The site on this extracellular protein from Secundilactobacillus posed a mixed chemical problem: a binder had to cover aromatic and aliphatic side chains while accommodating the acidic and basic groups around them. The binder was a nanobody (VHH), numbered sequentially along its chain rather than by an antibody convention. Nothing was measured, and all structures and binding effects were computational predictions.

Target sequence: MNKCVTGLLATSALLGTLTLMPTHVSAATWHNGTPVTLRGKYKGRPLGKERNYSRIYIRQDSAPFYNFWSPMYHGKRSLTGSAMLGIAMDASYKKIGTHTYEINGMDKMDDVNQTMRVYKRGSKIKYTWTHSFKHRAWEYKY

Starting nanobody: DVQLQESGGGLVQAGGSLRLSCAASGSFSDALKMGWWRQAPGKEREFVARIRGFRLPVLADSVKGRFTISIDSAENTLALQMNRLKPEDTAVYYCFATLDVLYWGQGTQVTVSS

Modelled complex:
Amino acid sequence: MNKCVTGLLATSALLGTLTLMPTHVSAATWHNGTPVTLRGKYKGRPLGKERNYSRIYIRQDSAPFYNFWSPMYHGKRSLTGSAMLGIAMDASYKKIGTHTYEINGMDKMDDVNQTMRVYKRGSKIKYTWTHSFKHRAWEYKY
Amino acid sequence: DVQLQESGGGLVQAGGSLRLSCAASGSFSDALKMGWWRQAPGKEREFVARIRGFRLPVLADSVKGRFTISIDSAENTLALQMNRLKPEDTAVYYCFATLDVLYWGQGTQVTVSS
Repeated sequence: MNKCVTGLLATSALLGTLTLMPTHVSAATWHNGTPVTLRGKYKGRPLGKERNYSRIYIRQDSAPFYNFWSPMYHGKRSLTGSAMLGIAMDASYKKIGTHTYEINGMDKMDDVNQTMRVYKRGSKIKYTWTHSFKHRAWEYKY
Repeated sequence: DVQLQESGGGLVQAGGSLRLSCAASGSFSDALKMGWWRQAPGKEREFVARIRGFRLPVLADSVKGRFTISIDSAENTLALQMNRLKPEDTAVYYCFATLDVLYWGQGTQVTVSS
């Protein structure tokens, strides 16, 4: 991954003509793995009548996530879950702000690389697959 | 809050077809993945299909070749086309979308008579 100053221009030169370089914080550099300060197990609080929450496990080279819910069934709740994975392997990261990181890696389930944006506040985080944390729940380290 | 609303359920004879739709209060482009689960009487909710953007969808083995999932981004709706329906497809069908947490619709009843 190139630094902001040279990345896209170098790619476009292989394809012929001038390309504008993105203007981002030029000090940001991709590192192998995940940020040590983020590593851990995180769990959201159950939301709504189906008691929906997520878990995310930030490890050295991955940050897989899982969704859980507990619908009512014959007067009892039954916990159900499904892997969504996200960053299943080959993680790399950069710090994009005092409390904000981007983690890129392979989503093996859908065979695609993607970037997760993470905001840290003490022992809790938010994460998103866009550039916005709107409608994202807090995840609490445990 | 993200809110999801299903439509298109009903009663159909075995071998028939139905098309379910799911509308979202926000854009489906904010969701990482979206799809359908179903819950038959006396059973737990089970996976039916999911799609991620315009990538290749994933369907449960029990519905492969019979069901198709798609997104209409112009109408901001998720659809499930159900063909060659069987009595065992009788269930409440739930639309879902996951951002970080998974959100559910209220469900729509599908009943397949023999």

In the starting model, the nanobody's K33 in CDR1 and R50 and R52 in CDR2 formed salt bridges in an acidic patch comprising the target's D107 and D110. Its L32 lay against the target's F65 and W129, while CDR3 stretched from the target's L47 and Y53 to R136. Framework residues W37 and W104 covered the target's W69. Each round of substitutions was compared with the parent sequence, meaning the best design up to that point.

Round 1 introduced D30S/R50N/L99F, and computed binding went down sharply. In the parent, D30 had hydrogen-bonded through its backbone to the target's R136, L99 had rested on that same arginine, and R50 had paired with the target's D110. The variant had no reliable pose. Asparagine cannot preserve a salt bridge, a plausible cost, although the substitutions could not be assessed separately.

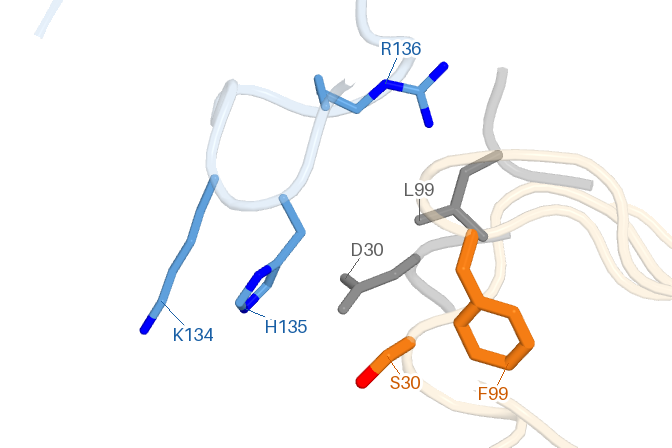
L99F and D30S near the target's K134, H135 and R136, with old side chains in gray, new ones in orange and target residues in blue. Throughout, dashed lines are the polar contacts of just the one model drawn; the text goes by what most predictions agree on, which may be fewer bonds.

In round 2, L32Y/V101T was expected to reduce affinity greatly. Both positions had made nonpolar contacts, L32 with the target's F65 and W129, and V101 with its L47, N52 and Y53. No dependable complex emerged. Either the added bulk at 32 or the new hydroxyl groups may have suited these surfaces poorly.

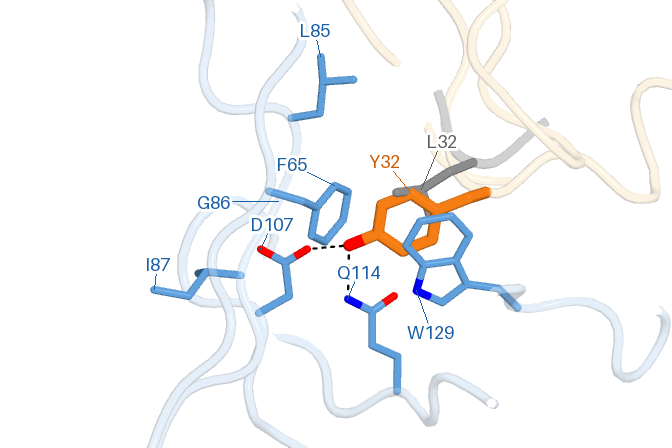
L32Y among target residues including F65, Q114 and W129.

L32V/T98V, in round 3, underperformed badly in silico. Valine shortened the side chain that had reached the target's F65 and W129, and at CDR3 position 98 it removed the hydroxyl available to bond with the target's N67. The binding mode was left uncertain, and either change could have been responsible.

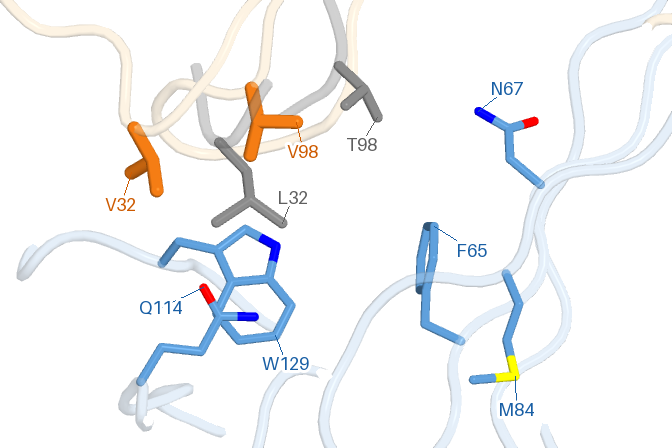
L32V and T98V with the target's F65, N67 and W129.

Round 4 tested V101M/L102M in CDR3 and produced a predicted gain. M101 retained valine's contacts with the target's L47, N52 and Y53 and also reached S54. M102 kept the backbone hydrogen bond to the target's N52 and the packing against N67, but no longer covered W69. In CDR1, D30 gained a hydrogen bond to the target's T130, while L32 lost touch with F65. Flexible, unbranched methionines may have followed this surface more closely, though neither was tested alone. The variant became the parent sequence.

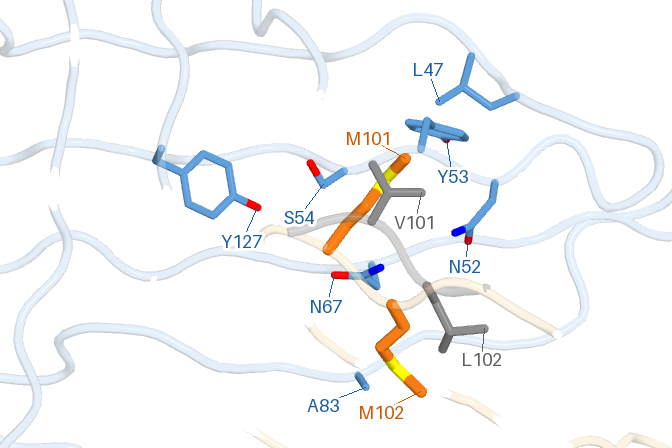
V101M and L102M beside the target's L47, N52, Y53, S54 and N67.

In round 5, D30R/Y103F was computed to be strongly unfavorable. The parent's D30 had bonded to the target's T130 and formed both a backbone hydrogen bond and a salt bridge with R136, whereas R30 only grazed T130. In CDR3, F103 lacked the tyrosine's hydrogen bond to the backbone of the target's H135. Placing a positive charge near R136 was a likely liability, but its effect was not isolated.

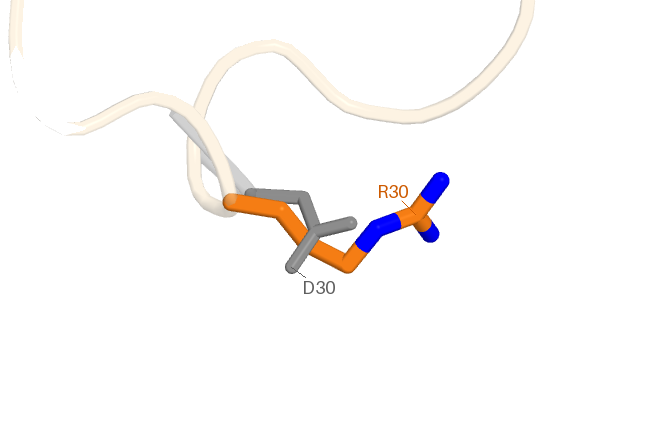
D30R, with the old binder laid onto the new pose and no target residue close enough to be drawn.

A large predicted loss followed D30V/K33D/D100N in round 6. These substitutions removed the acid paired with the target's R136, reversed the charge facing its D107 and D110, and neutralized D100, which had lain against its Y127 and R136. The complex could not be modelled with confidence. Repulsion between D33 and the acidic patch probably contributed.

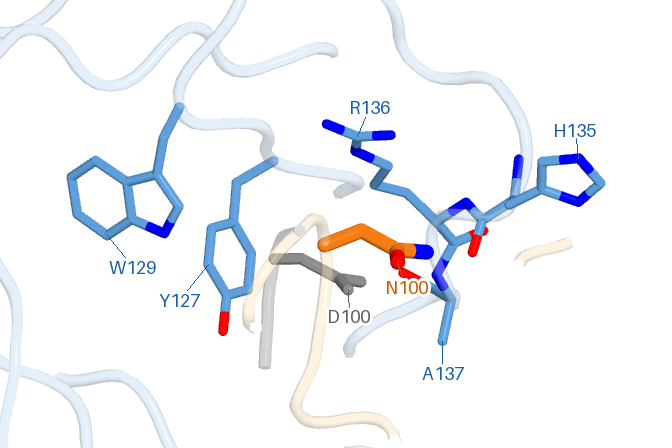
D100N, with the variant laid onto the earlier design's pose, near the target's Y127, W129, R136 and A137.

Round 7 made the single substitution L32G, and computed binding fell steeply. Leucine had packed against the target's W129, but glycine made no lasting contact. The nearby D30 also lost its hydrogen bonds to the target's T130 and R136. This suggested that the leucine both covered the aromatic surface and helped hold CDR1 in place.

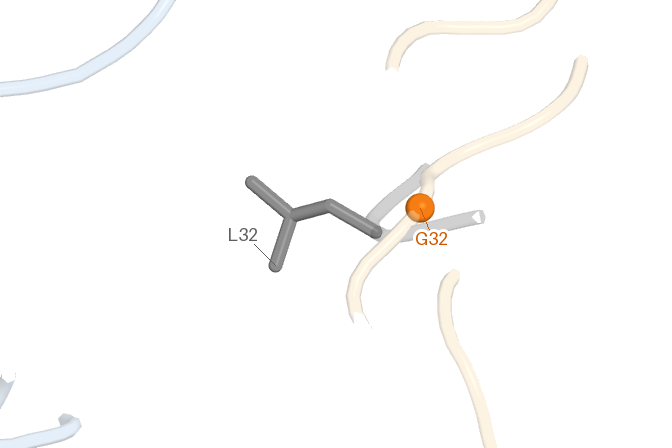
L32G, with the old binder laid onto the new pose and no target residue near enough to appear.

D30K alone, in round 8, was expected to reduce affinity severely. It replaced the carboxylate that had engaged the target's T130 and R136 with an amine, and no credible pose remained. Together with round 5, this supported the inference that an attraction to R136 had been exchanged for a repulsion.

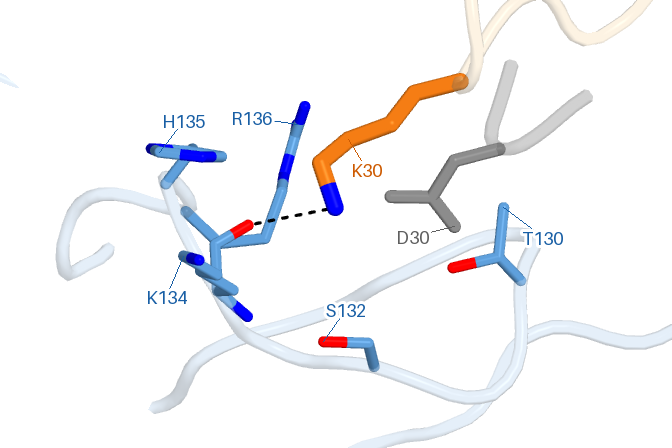
D30K near the target's T130, K134, H135 and R136.

Round 9 combined L32W/M102V/Y103G, which underperformed by a wide margin in silico. In the parent, these positions had contacted the target's W129, its N52 and N67, and its H135, respectively. The variant's placement was unresolved. Tryptophan may have crowded position 32, or the smaller residues may have loosened CDR3.

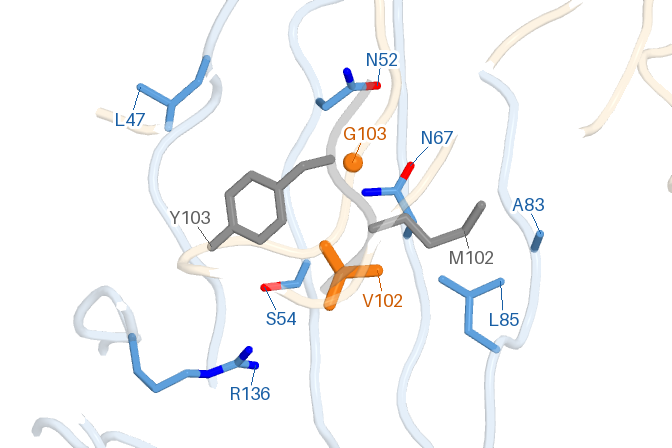
M102V and Y103G with target residues including N52, N67, L85 and R136.

With K33Y in round 10, computed binding went up. Lysine had formed salt bridges with the target's D107 and D110, whereas tyrosine hydrogen-bonded to D110 and packed against it. The binder's R55 lost a bond to the backbone of the same residue. A positive charge at 33 was therefore dispensable in the model, perhaps because R50 and R52 already served the acidic patch and a ring offered more contact surface while retaining a polar tip. Y33 was carried forward.

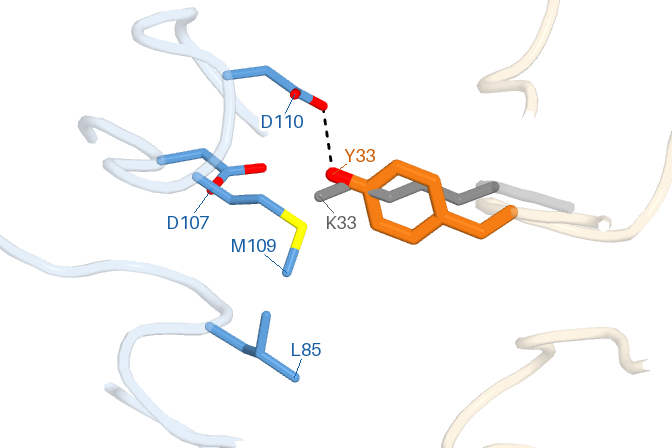
K33Y beside the target's L85, D107, M109 and D110.

In round 11, R55H/M101F gave a large predicted loss. R55 in CDR2 had only brushed the target's V112, while M101 had fitted against its L47, N52 and Y53. No trustworthy pose was obtained. A rigid ring may have fitted poorly where methionine could bend, although an effect of the histidine could not be excluded.

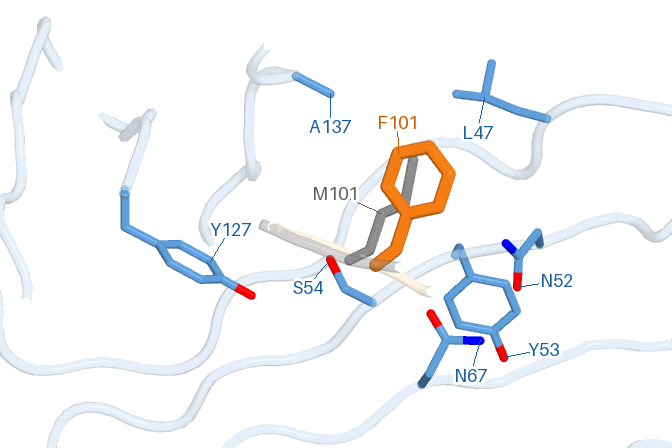
M101F among target residues including L47, N52, Y53 and Y127.

A31V/Y33I/Y103T was computed to be unfavorable in round 12. V31 lost alanine's marginal contact with the target's T130, I33 made only glancing contact with its L85 and D110, and T103 no longer bonded to its H135. The nanobody shifted, gaining framework hydrogen bonds from Q39 but losing the salt bridge between R45 and the target's E50. Isoleucine's inability to make tyrosine's hydrogen bond was one possible cause.

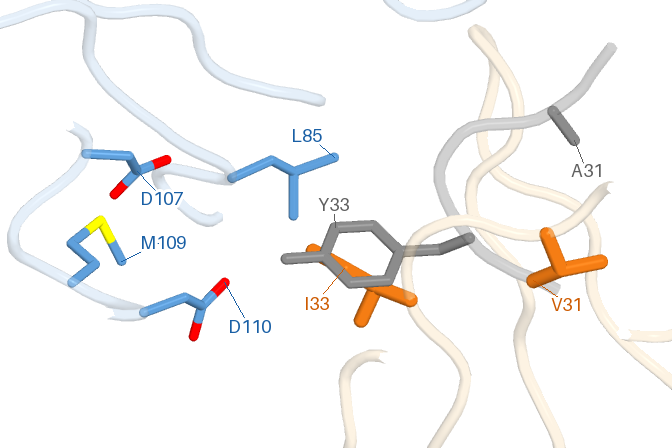
Y33I and A31V, shown with the target's L85, D107, M109 and D110.

Round 13 introduced V58I/T98V/Y103N, which outperformed the parent in silico. V98 packed against the target's L85, where threonine had by then only skimmed W129. I58 in CDR2 came lightly against the target's D110, and N103 gave up the bond to H135 without forming a stable replacement. Elsewhere, the binder's D1 bonded through its backbone to H135, L32 regained the target's F65, and Y33 moved from D110 to a hydrogen bond with the target's L85 backbone.

The new nonpolar contact at 98 may have helped, but credit could not be assigned to any one substitution, and all were kept in the parent sequence. The presence of T98V here also made L32V the likelier cause of the loss in round 3, albeit in a different background.

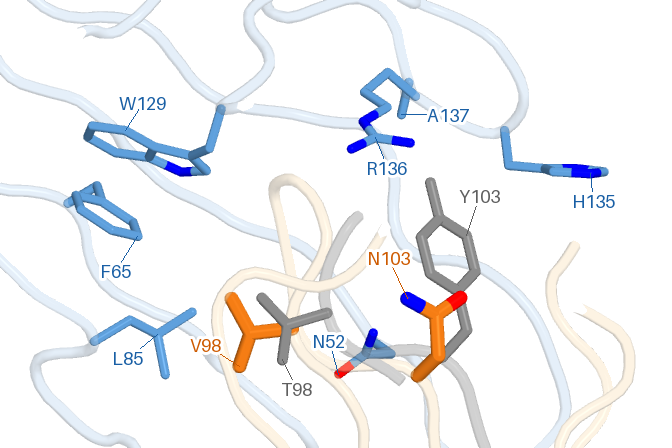
T98V and Y103N with target residues including F65, L85, W129 and H135.

In round 14, R52K/V98R was expected to reduce affinity substantially. R52 had formed a salt bridge with the target's D110 and a hydrogen bond to its Q114, and V98 had rested on its L85. The variant could not be placed reliably. Lysine preserves charge but lacks arginine's broad hydrogen-bonding group, while R98 put a charge where a nonpolar contact had been. Either could have been costly.

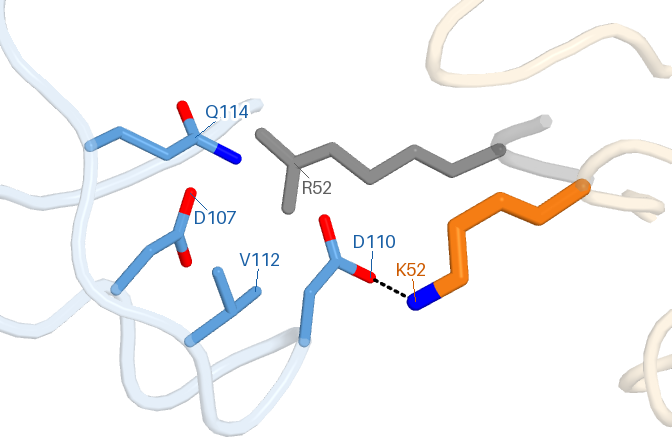
R52K near the target's D107, D110, V112 and Q114.

Computed binding dropped markedly with D30Y/R50K/L99W in round 15. Much of the local interface survived: K50 still paired with the target's D110, and W99 lay against both its H135 and R136. Y30 kept the backbone hydrogen bond to R136 but could not form the salt bridge, and the binder's D1 and R55 lost contacts. The missing acid at 30 was consistent with earlier results, while tryptophan's wider contact evidently did not rescue the combination.

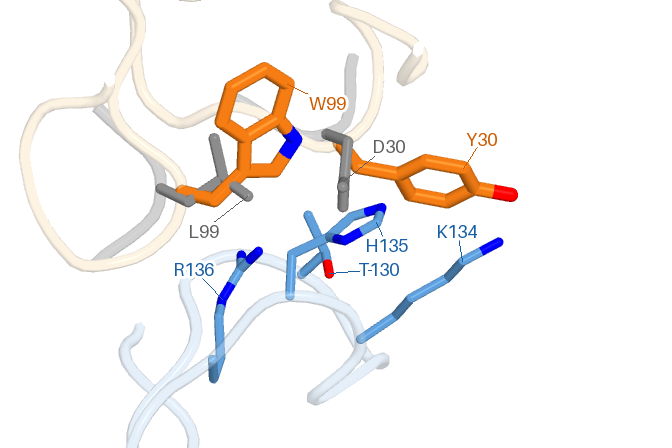
L99W and D30Y beside the target's T130, K134, H135 and R136.

Round 16 tested L32Q/D100E and returned a large predicted loss. Q32 kept contact with the target's W129 but not with F65 or Q114. E100 lay against the target's H135 and R136, away from the like-charged E139, but gave up aspartate's hydrogen bonds to Y127 and A137. The binder's D30 also disengaged from R136. A polar group at 32, a longer acid at 100, or both may have disturbed the fit of the loops.

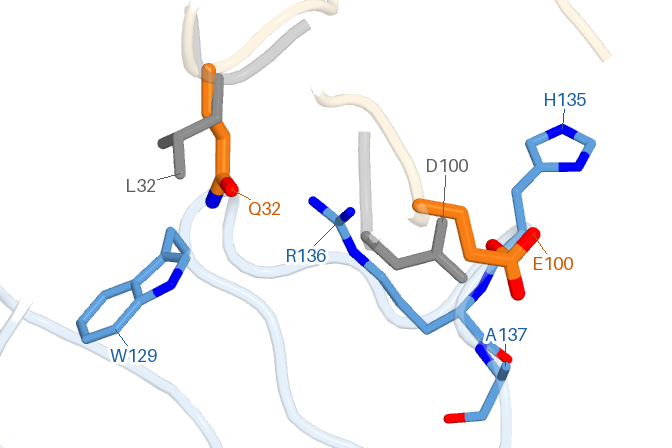
D100E and L32Q, with the old binder laid onto the new pose, near the target's W129, H135, R136 and A137.

Y33L, in round 17, underperformed in silico. Leucine packed against the target's L85 in place of tyrosine's hydrogen bond to that residue's backbone. Although the framework gained contacts with the target's L79 and K49, D30 lost its hold on R136. As with isoleucine, a shorter, purely nonpolar side chain seemed unable to replace tyrosine's reach and polar tip.

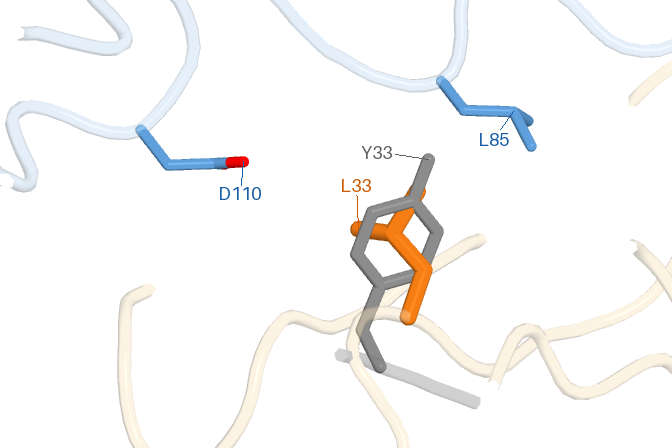
Y33L with the target's L85 and D110.

In round 18, R50H was computed to be highly unfavorable. The salt bridge with the target's D110 became a hydrogen bond, and the distant links from the binder's D1 to H135 and from D30 to R136 were weakened or lost. Histidine is shorter than arginine and mostly uncharged at neutral pH, so it probably anchored CDR2 less firmly to the acidic patch.

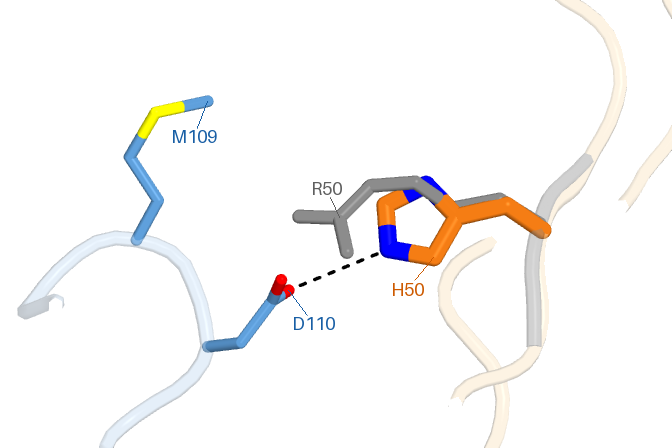
R50H beside the target's M109 and D110.

The best design was therefore the one from round 13, carrying K33Y/V58I/T98V/V101M/L102M/Y103N relative to the start. It far outperformed the starting nanobody in silico, and its interface was predicted with confidence.

Final nanobody: DVQLQESGGGLVQAGGSLRLSCAASGSFSDALYMGWWRQAPGKEREFVARIRGFRLPILADSVKGRFTISIDSAENTLALQMNRLKPEDTAVYYCFAVLDMMNWGQGTQVTVSS

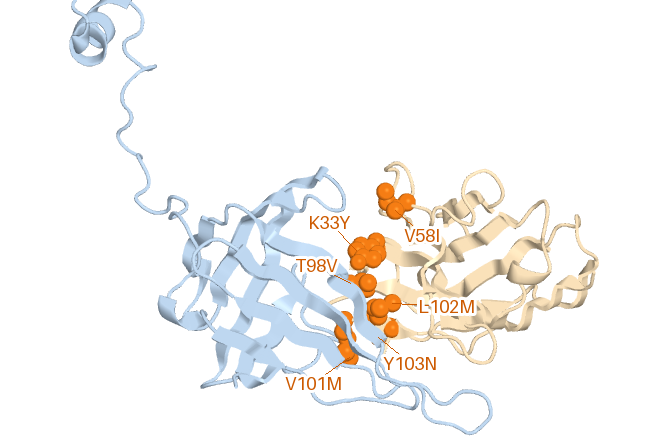
The whole final complex, with the target in pale blue, the binder in pale orange and side chains that differ from the start as orange spheres.

Overall, the predictions favored complementary charges on either side of a closely fitted nonpolar surface. On the binder, this meant an acid at 30 facing the target's R136 and arginines at 50 and 52 facing its D110. Leucine was preferred at 32, against the target's F65 and W129, and tyrosine at 33, where it could both pack and hydrogen-bond. In CDR3, the favored combination placed V98 on the target's L85, L99 and D100 against its R136, M101 on its L47 and Y53, and M102 across its N67, W69 and L85, although these preferences rested on combined substitutions. The framework's W37 and W104 covered the target's W69 and R45 paired with its E50, but these positions were never varied. Tyrosine at 103 was not required.

The clearest changes to avoid, according to the predictions, were a positive charge at 30, removal of the side chain at 32, leucine in place of tyrosine at 33, and histidine at 50. Variants with other replacements at 32, an acid at 33, arginine at 98, or a polar or aromatic residue at 101 also fared poorly in the models, though always alongside other substitutions.